# Designing a minibinder for a cystatin domain-containing protein from Acereae

Target sequence: MAEEFHRKCEFIYPPDGSWDHTPVKAESDSPEDQIYAVYANQLRATEGFHAQPPAEPDIPDACCDWIVPDEVDSKWTIEAANAAIKKFNELKGADLRLIDIKDSNSQMVAGFIHFLTLQCSDDHFYEAKIYMPITGDCQLFIFRPAKYWPWPRKDKNTNEEGDAEPEGSQVIGKKRKE

Starting binder: GDEIIDFLRFVAENLDKDELREFLIEFMSSEIFREFLKEAFTKKNWKLEKMLKKVIKEMMDKIR

A model of the two together, with the target as the first chain:
Amino acid sequence: MAEEFHRKCEFIYPPDGSWDHTPVKAESDSPEDQIYAVYANQLRATEGFHAQPPAEPDIPDACCDWIVPDEVDSKWTIEAANAAIKKFNELKGADLRLIDIKDSNSQMVAGFIHFLTLQCSDDHFYEAKIYMPITGDCQLFIFRPAKYWPWPRKDKNTNEEGDAEPEGSQVIGKKRKE
Amino acid sequence: GDEIIDFLRFVAENLDKDELREFLIEFMSSEIFREFLKEAFTKKNWKLEKMLKKVIKEMMDKIR
Repeated sequence: MAEEFHRKCEFIYPPDGSWDHTPVKAESDSPEDQIYAVYANQLRATEGFHAQPPAEPDIPDACCDWIVPDEVDSKWTIEAANAAIKKFNELKGADLRLIDIKDSNSQMVAGFIHFLTLQCSDDHFYEAKIYMPITGDCQLFIFRPAKYWPWPRKDKNTNEEGDAEPEGSQVIGKKRKE
Repeated sequence: GDEIIDFLRFVAENLDKDELREFLIEFMSSEIFREFLKEAFTKKNWKLEKMLKKVIKEMMDKIR
């Protein structure tokens, strides 16, 4: 049962050491620098796939990360998700279809690099990193079983009575609108 | 602070599809664009990042 899918489906991983997970320290004790360090460290810990943005006017000048929240329901995000799945299916002989986009970040780089957390037709969760250029073919960098989902993680210190947060605990204004 | 957004909207309104494509490739590859993105990550420039992203996505929609 589980082996047919494994034999046909090799995932796409980044090169070892291509992502720096090392936390940064706030440059000063100021609240702005501390808020930004939290945001930057969420991105560093999750390879760019998850972060809770601070309240809008409070992002400090010291931000060096180019990866920002993006709308899960925009046509551009949906296009990137479908392109990632199509590329993966073509490269690996899979037959996945998009069910939902659970989280989305992006980076503006002569087009966009998208960092997507996807639910696909096999009811599994995947992480996809895909470059969508201004013109020309997209380039798929990552397509793998989700490593950082659900996010934030609630079960690292054993269950507290099975009191699960709503799945929407990761959903905020950038991802889905009410 | 909104001079870059006004400029980009002027470009989007006055260039044809092929001219706009060439402009976007050069602009988004430029050091000037990288500097504006870096500035947009300050608390007083969050608005700028959102406006840049919106205008750039509108331009990309026009050249497709």

All structures and outcomes here are computed predictions, with no affinity measurements behind them.

## Trial 1: I25V, L37F, K43M

What follows from substituting I25V, L37F and K43M in the binder? The predicted effect is strongly negative, with no reliable binding arrangement. Originally, I25 meets the target's I134, L37 its W66 and M108, and K43 its I59 and E32, the latter through a salt bridge. Shortening, crowding or lost charge could each be responsible. The start remains the incumbent, the best design so far.

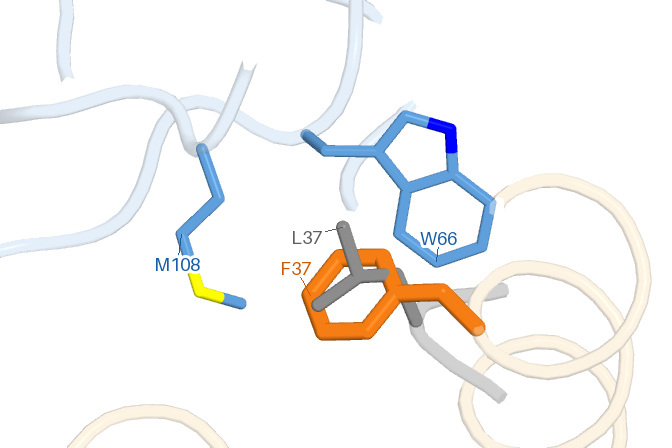
L37F near the target's W66 and M108, with the old side chain gray, the new one orange and target residues blue. Throughout, dashed lines are the polar contacts of just the one model drawn; only those that persist from model to model count as bonds in the text.

## Trial 2: M60N, R64A

How does the binder fare with M60N and R64A? It underperforms badly in silico, and its placement becomes uncertain. The incumbent's M60 rests against the target's W76 and F112, while R64 touches W76 and pairs with E79. Polar asparagine probably suits those rings poorly, and alanine cannot form the salt bridge.

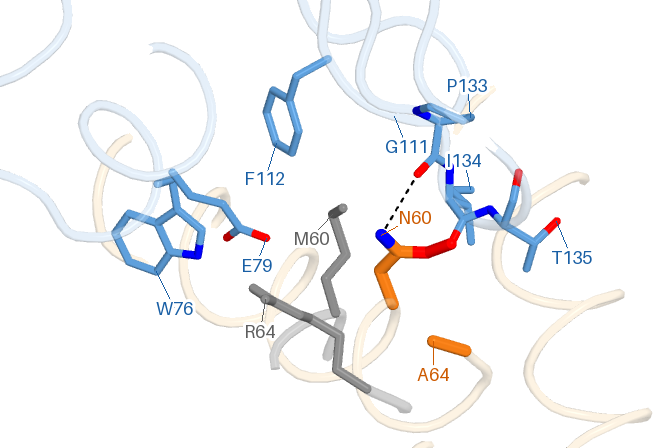
M60N and R64A near the target's W76, E79 and F112.

## Trial 3: R21K, M28A, D61E

What about R21K, M28A and D61E? The predicted effect is sharply negative, leaving no dependable complex. R21K and D61E preserve charge where the binder meets the target's T135 and K75, respectively. M28A removes most of a side chain lying against the target's A110, G111 and I134, making it a plausible but unproven cause.

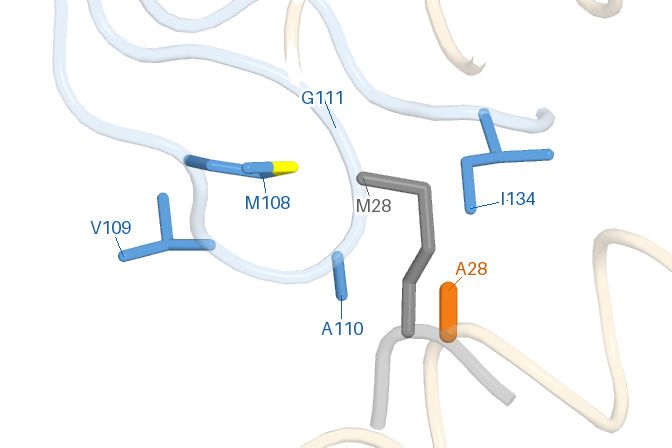
M28A beside the target's A110, G111 and I134.

## Trial 4: M60L, R64M

Where do M60L and R64M lead? This design greatly underperforms in silico and cannot be docked with confidence. Both new side chains are hydrophobic, so greasiness alone seems insufficient beside the target's W76 and F112. Methionine's flexible reach at 60 may matter, as may the bridge from R64 to the target's E79.

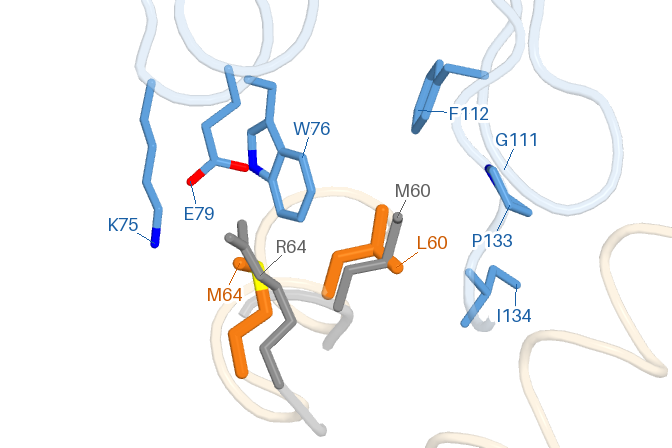
M60L and R64M near the target's W76, E79 and F112.

## Trial 5: L24F, E49D

What happens with L24F and E49D? The predicted effect is heavily negative, and the binding geometry is unresolved. The incumbent's L24 contacts the target's I134, where a ring may be too bulky. E49 lies against the target's V68, which the shorter aspartate may struggle to reach.

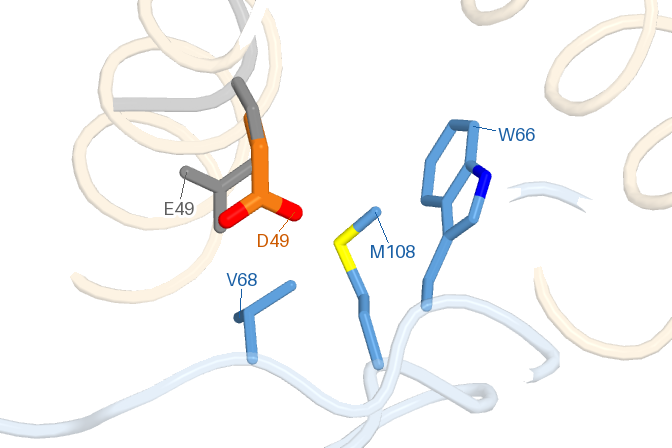
E49D near the target's V68.

## Trial 6: R21E, K44G, K57H

How do R21E, K44G and K57H compare? Together they outperform the start in silico and are carried into a new incumbent. E21 adds a hydrogen bond to the target's T135, which arginine only touched. Lysine 44 made no lasting contact, whereas G44 forms a backbone hydrogen bond with the target's I59, perhaps helped by glycine's flexibility. H57 gives up a salt bridge to the target's D70 but stays against W76 and F112.

The binder's K54 and E58 also gain contact with W76, while M60 and R64 lose it. No single substitution can take the credit.

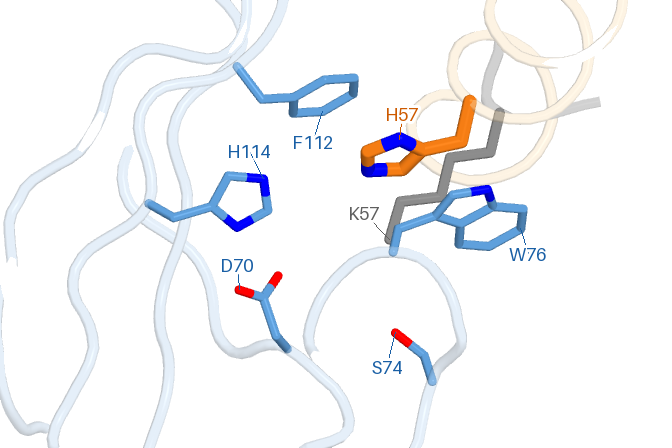
K57H among the target's D70, W76 and F112.

## Trial 7: E49I, M60S

What comes of E49I and M60S? The pair underperforms the incumbent in silico. I49 retains contact with the target's V68. M60 had nestled against the target's G111, F112 and I134, but serine only grazes I134, so lost hydrophobic contact is the likelier explanation.

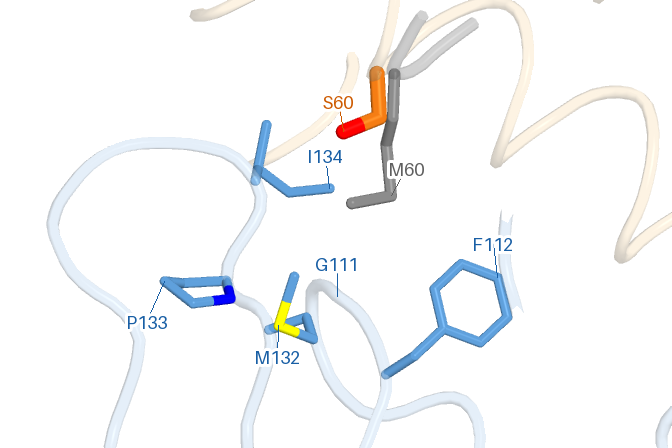
M60S near the target's G111, F112 and I134.

## Trial 8: F41K, N45D, W46E

How does the design respond to F41K, N45D and W46E? The predicted effect is negative. F41 covers the target's C64, W66 and V68, whereas lysine keeps only W66. Glutamate loses W46's contacts with the target's Y39, P54, V68 and P69, and position 45 loses a faint touch on D58. Charged side chains probably replace the rings poorly on this largely nonpolar surface.

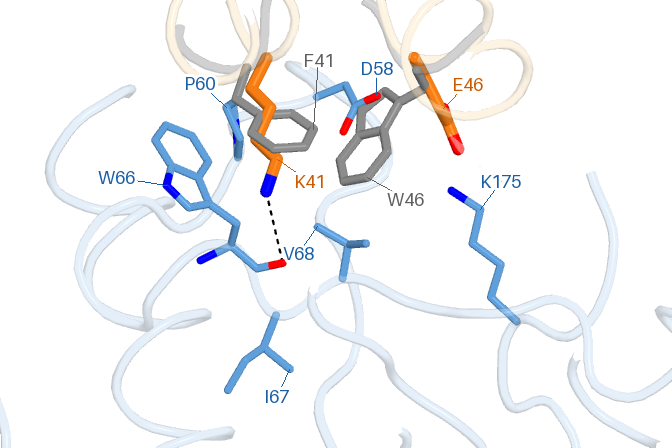
F41K and W46E near the target's W66 and V68, with the old binder overlaid on the new pose.

## Trial 9: S29H, K38I

What do S29H and K38I change? The predicted effect is about neutral, so the incumbent stays. H29 makes fuller contact with the target's A110, as I38 does with W66, while the binder's M28 loses the target's G111. Closer contact at these positions brings no evident net gain.

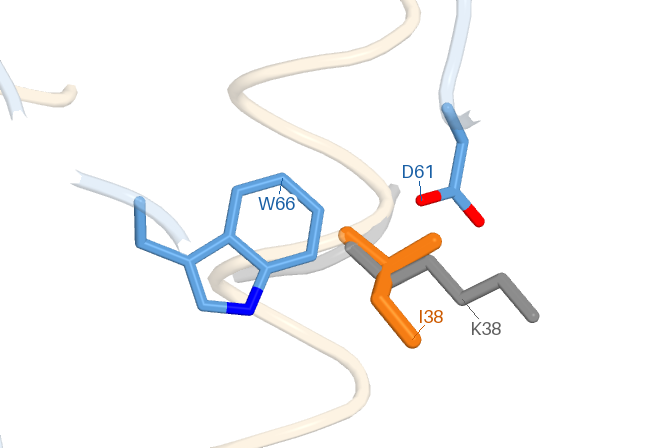
K38I beside the target's W66, with the old binder overlaid on the new pose.

## Trial 10: M28I, K43Y, H57E

What is the result of M28I, K43Y and H57E? The variant falls far behind in silico, with no trustworthy pose. Branched isoleucine may fit poorly where M28 spans the target's M108, A110, G111 and I134. Glutamate may be unwelcome against the target's W76 and F112, near acidic D70. K43 has only glancing contacts to lose.

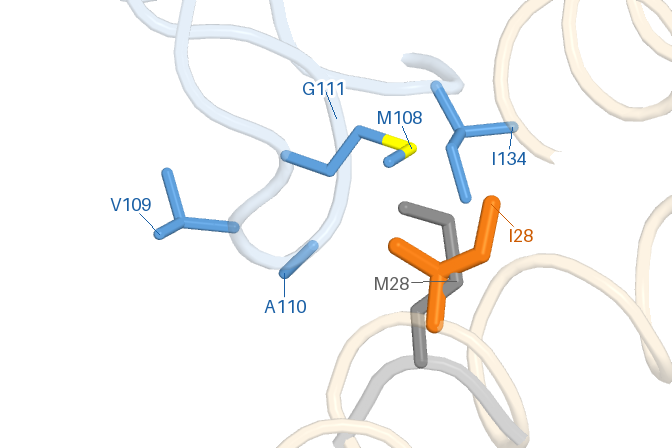
M28I near the target's M108, A110, G111 and I134.

## Trial 11: T42S, N45D

What happens when T42S joins N45D? The design roughly matches the incumbent in silico and is not kept. T42's backbone hydrogen bonds to the target's D61 and A62 disappear, leaving serine brushing I59, and position 45 leaves D58. These contacts appear dispensable, which points to the aromatic losses as the trouble in trial 8.

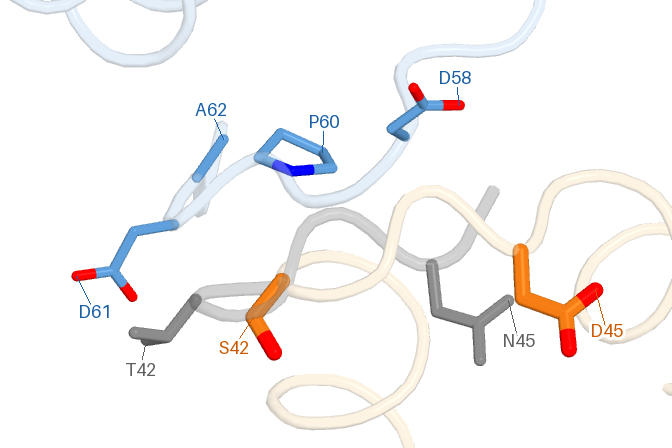
T42S and N45D near the target's D58, D61 and A62.

## Trial 12: G44M, N45Y

How do G44M and N45Y perform? Their predicted effect is strongly negative. M44 lies along the target's P57, D58 and I59 but loses glycine's backbone hydrogen bond, and Y45 finds no lasting partner. This binder loop may need flexibility more than bulk.

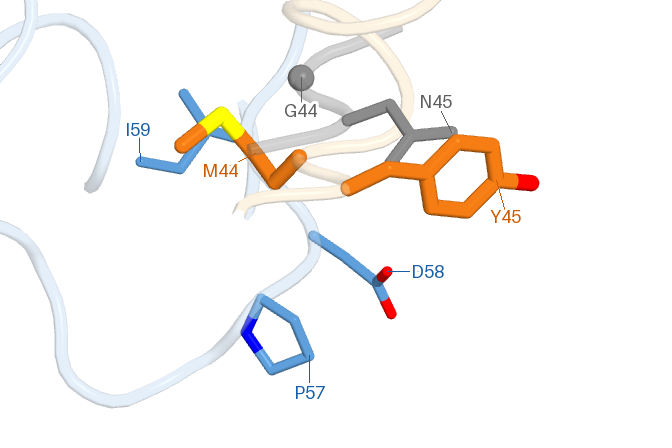
G44M and N45Y beside the target's P57, D58 and I59.

## Trial 13: E21F, H57E

Where do E21F and H57E leave the binder? It underperforms severely in silico, without a credible docked arrangement. Phenylalanine's ring cannot reproduce E21's hydrogen bond to the target's T135. H57E again accompanies a steep decline, suggesting that acid fits poorly beside the target's W76 and F112, though it is never tested alone.

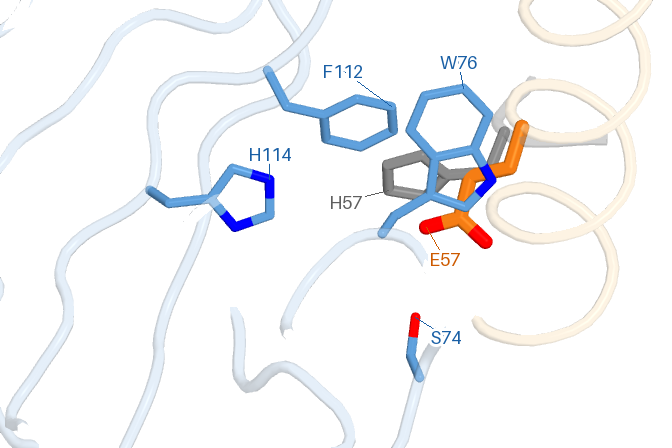
H57E beside the target's W76 and F112.

## Trial 14: L52D, I56T

What do L52D and I56T bring? The predicted effect is very negative, and no convincing complex emerges. The incumbent's L52 touches the target's M108, and I56 its F112. Polar replacements probably weaken this hydrophobic face and may unsettle the binder's helix.

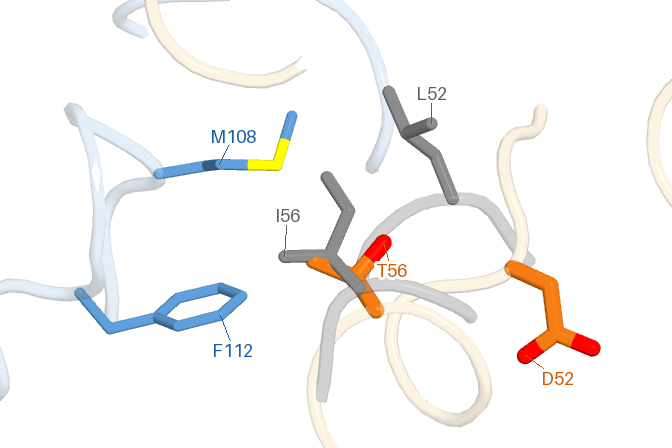
L52D and I56T near the target's M108 and F112.

## Trial 15: T42S, E49Y

How does T42S fare alongside E49Y? The pair outperforms the incumbent in silico, and both are kept. Y49 retains the target's V68 and adds M108, its ring apparently spanning these nonpolar residues. S42 loses threonine's backbone bonds and has no stable target contact. Since T42S appeared in a neutral trial, tyrosine is the likelier contributor.

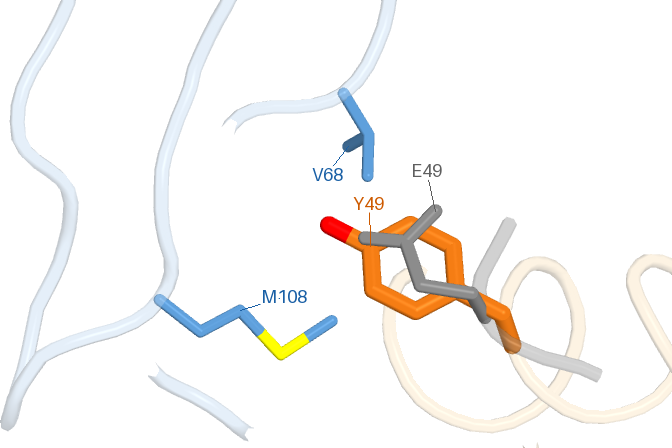
E49Y with the target's V68 and M108.

## Trial 16: D16P, A40I

What is the outcome of D16P and A40I? The predicted effect is strongly positive, and both enter the incumbent. Neither position holds contact with the target before or after, although the binder's I56 gains the target's M108. The contacts do little to explain so large a gain. Proline may stiffen its loop, and isoleucine may brace the binder's fold.

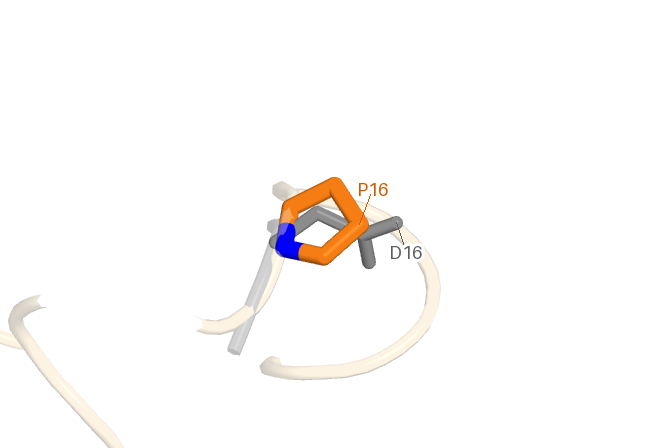
D16P, with no target residue close enough to be drawn.

## What does this target want from a binder?

The best design carries D16P, R21E, A40I, T42S, K44G, E49Y and K57H. It far outperforms the start in silico, with a confidently predicted interface.

Final binder: GDEIIDFLRFVAENLPKDELEEFLIEFMSSEIFREFLKEIFSKGNWKLYKMLKKVIHEMMDKIR

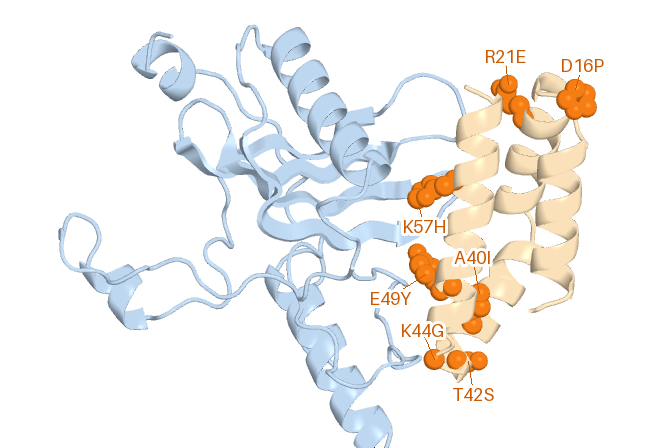
The final complex, with the target pale blue, the binder pale orange and side chains that differ from the start as orange spheres.

The predictions favor a broad hydrophobic face. The binder's L24, I25 and M28 cover the target's I134, while L37 and aromatic F41 meet its W66. Aromatic W46 and Y49 lie against the target's V68, and Y49, L52 and I56 against its M108. H57 and flexible M60 sit beside the target's W76 and F112.

Polar partners complete the modelled interface: the binder's E21 hydrogen-bonds to the target's T135, and its K53, D61 and R64 form salt bridges with the target's D70, K75 and E79, respectively. Glycine at 44 and the P16 and I40 pair are also favored, presumably for their effect on binder shape.

The predictions disfavor replacing M28 or M60, putting charged or polar residues in place of F41, W46, L52 or I56, placing glutamate at 57, and adding bulk at 44 and 45. Because every trial combines substitutions, each single-position preference remains an inference.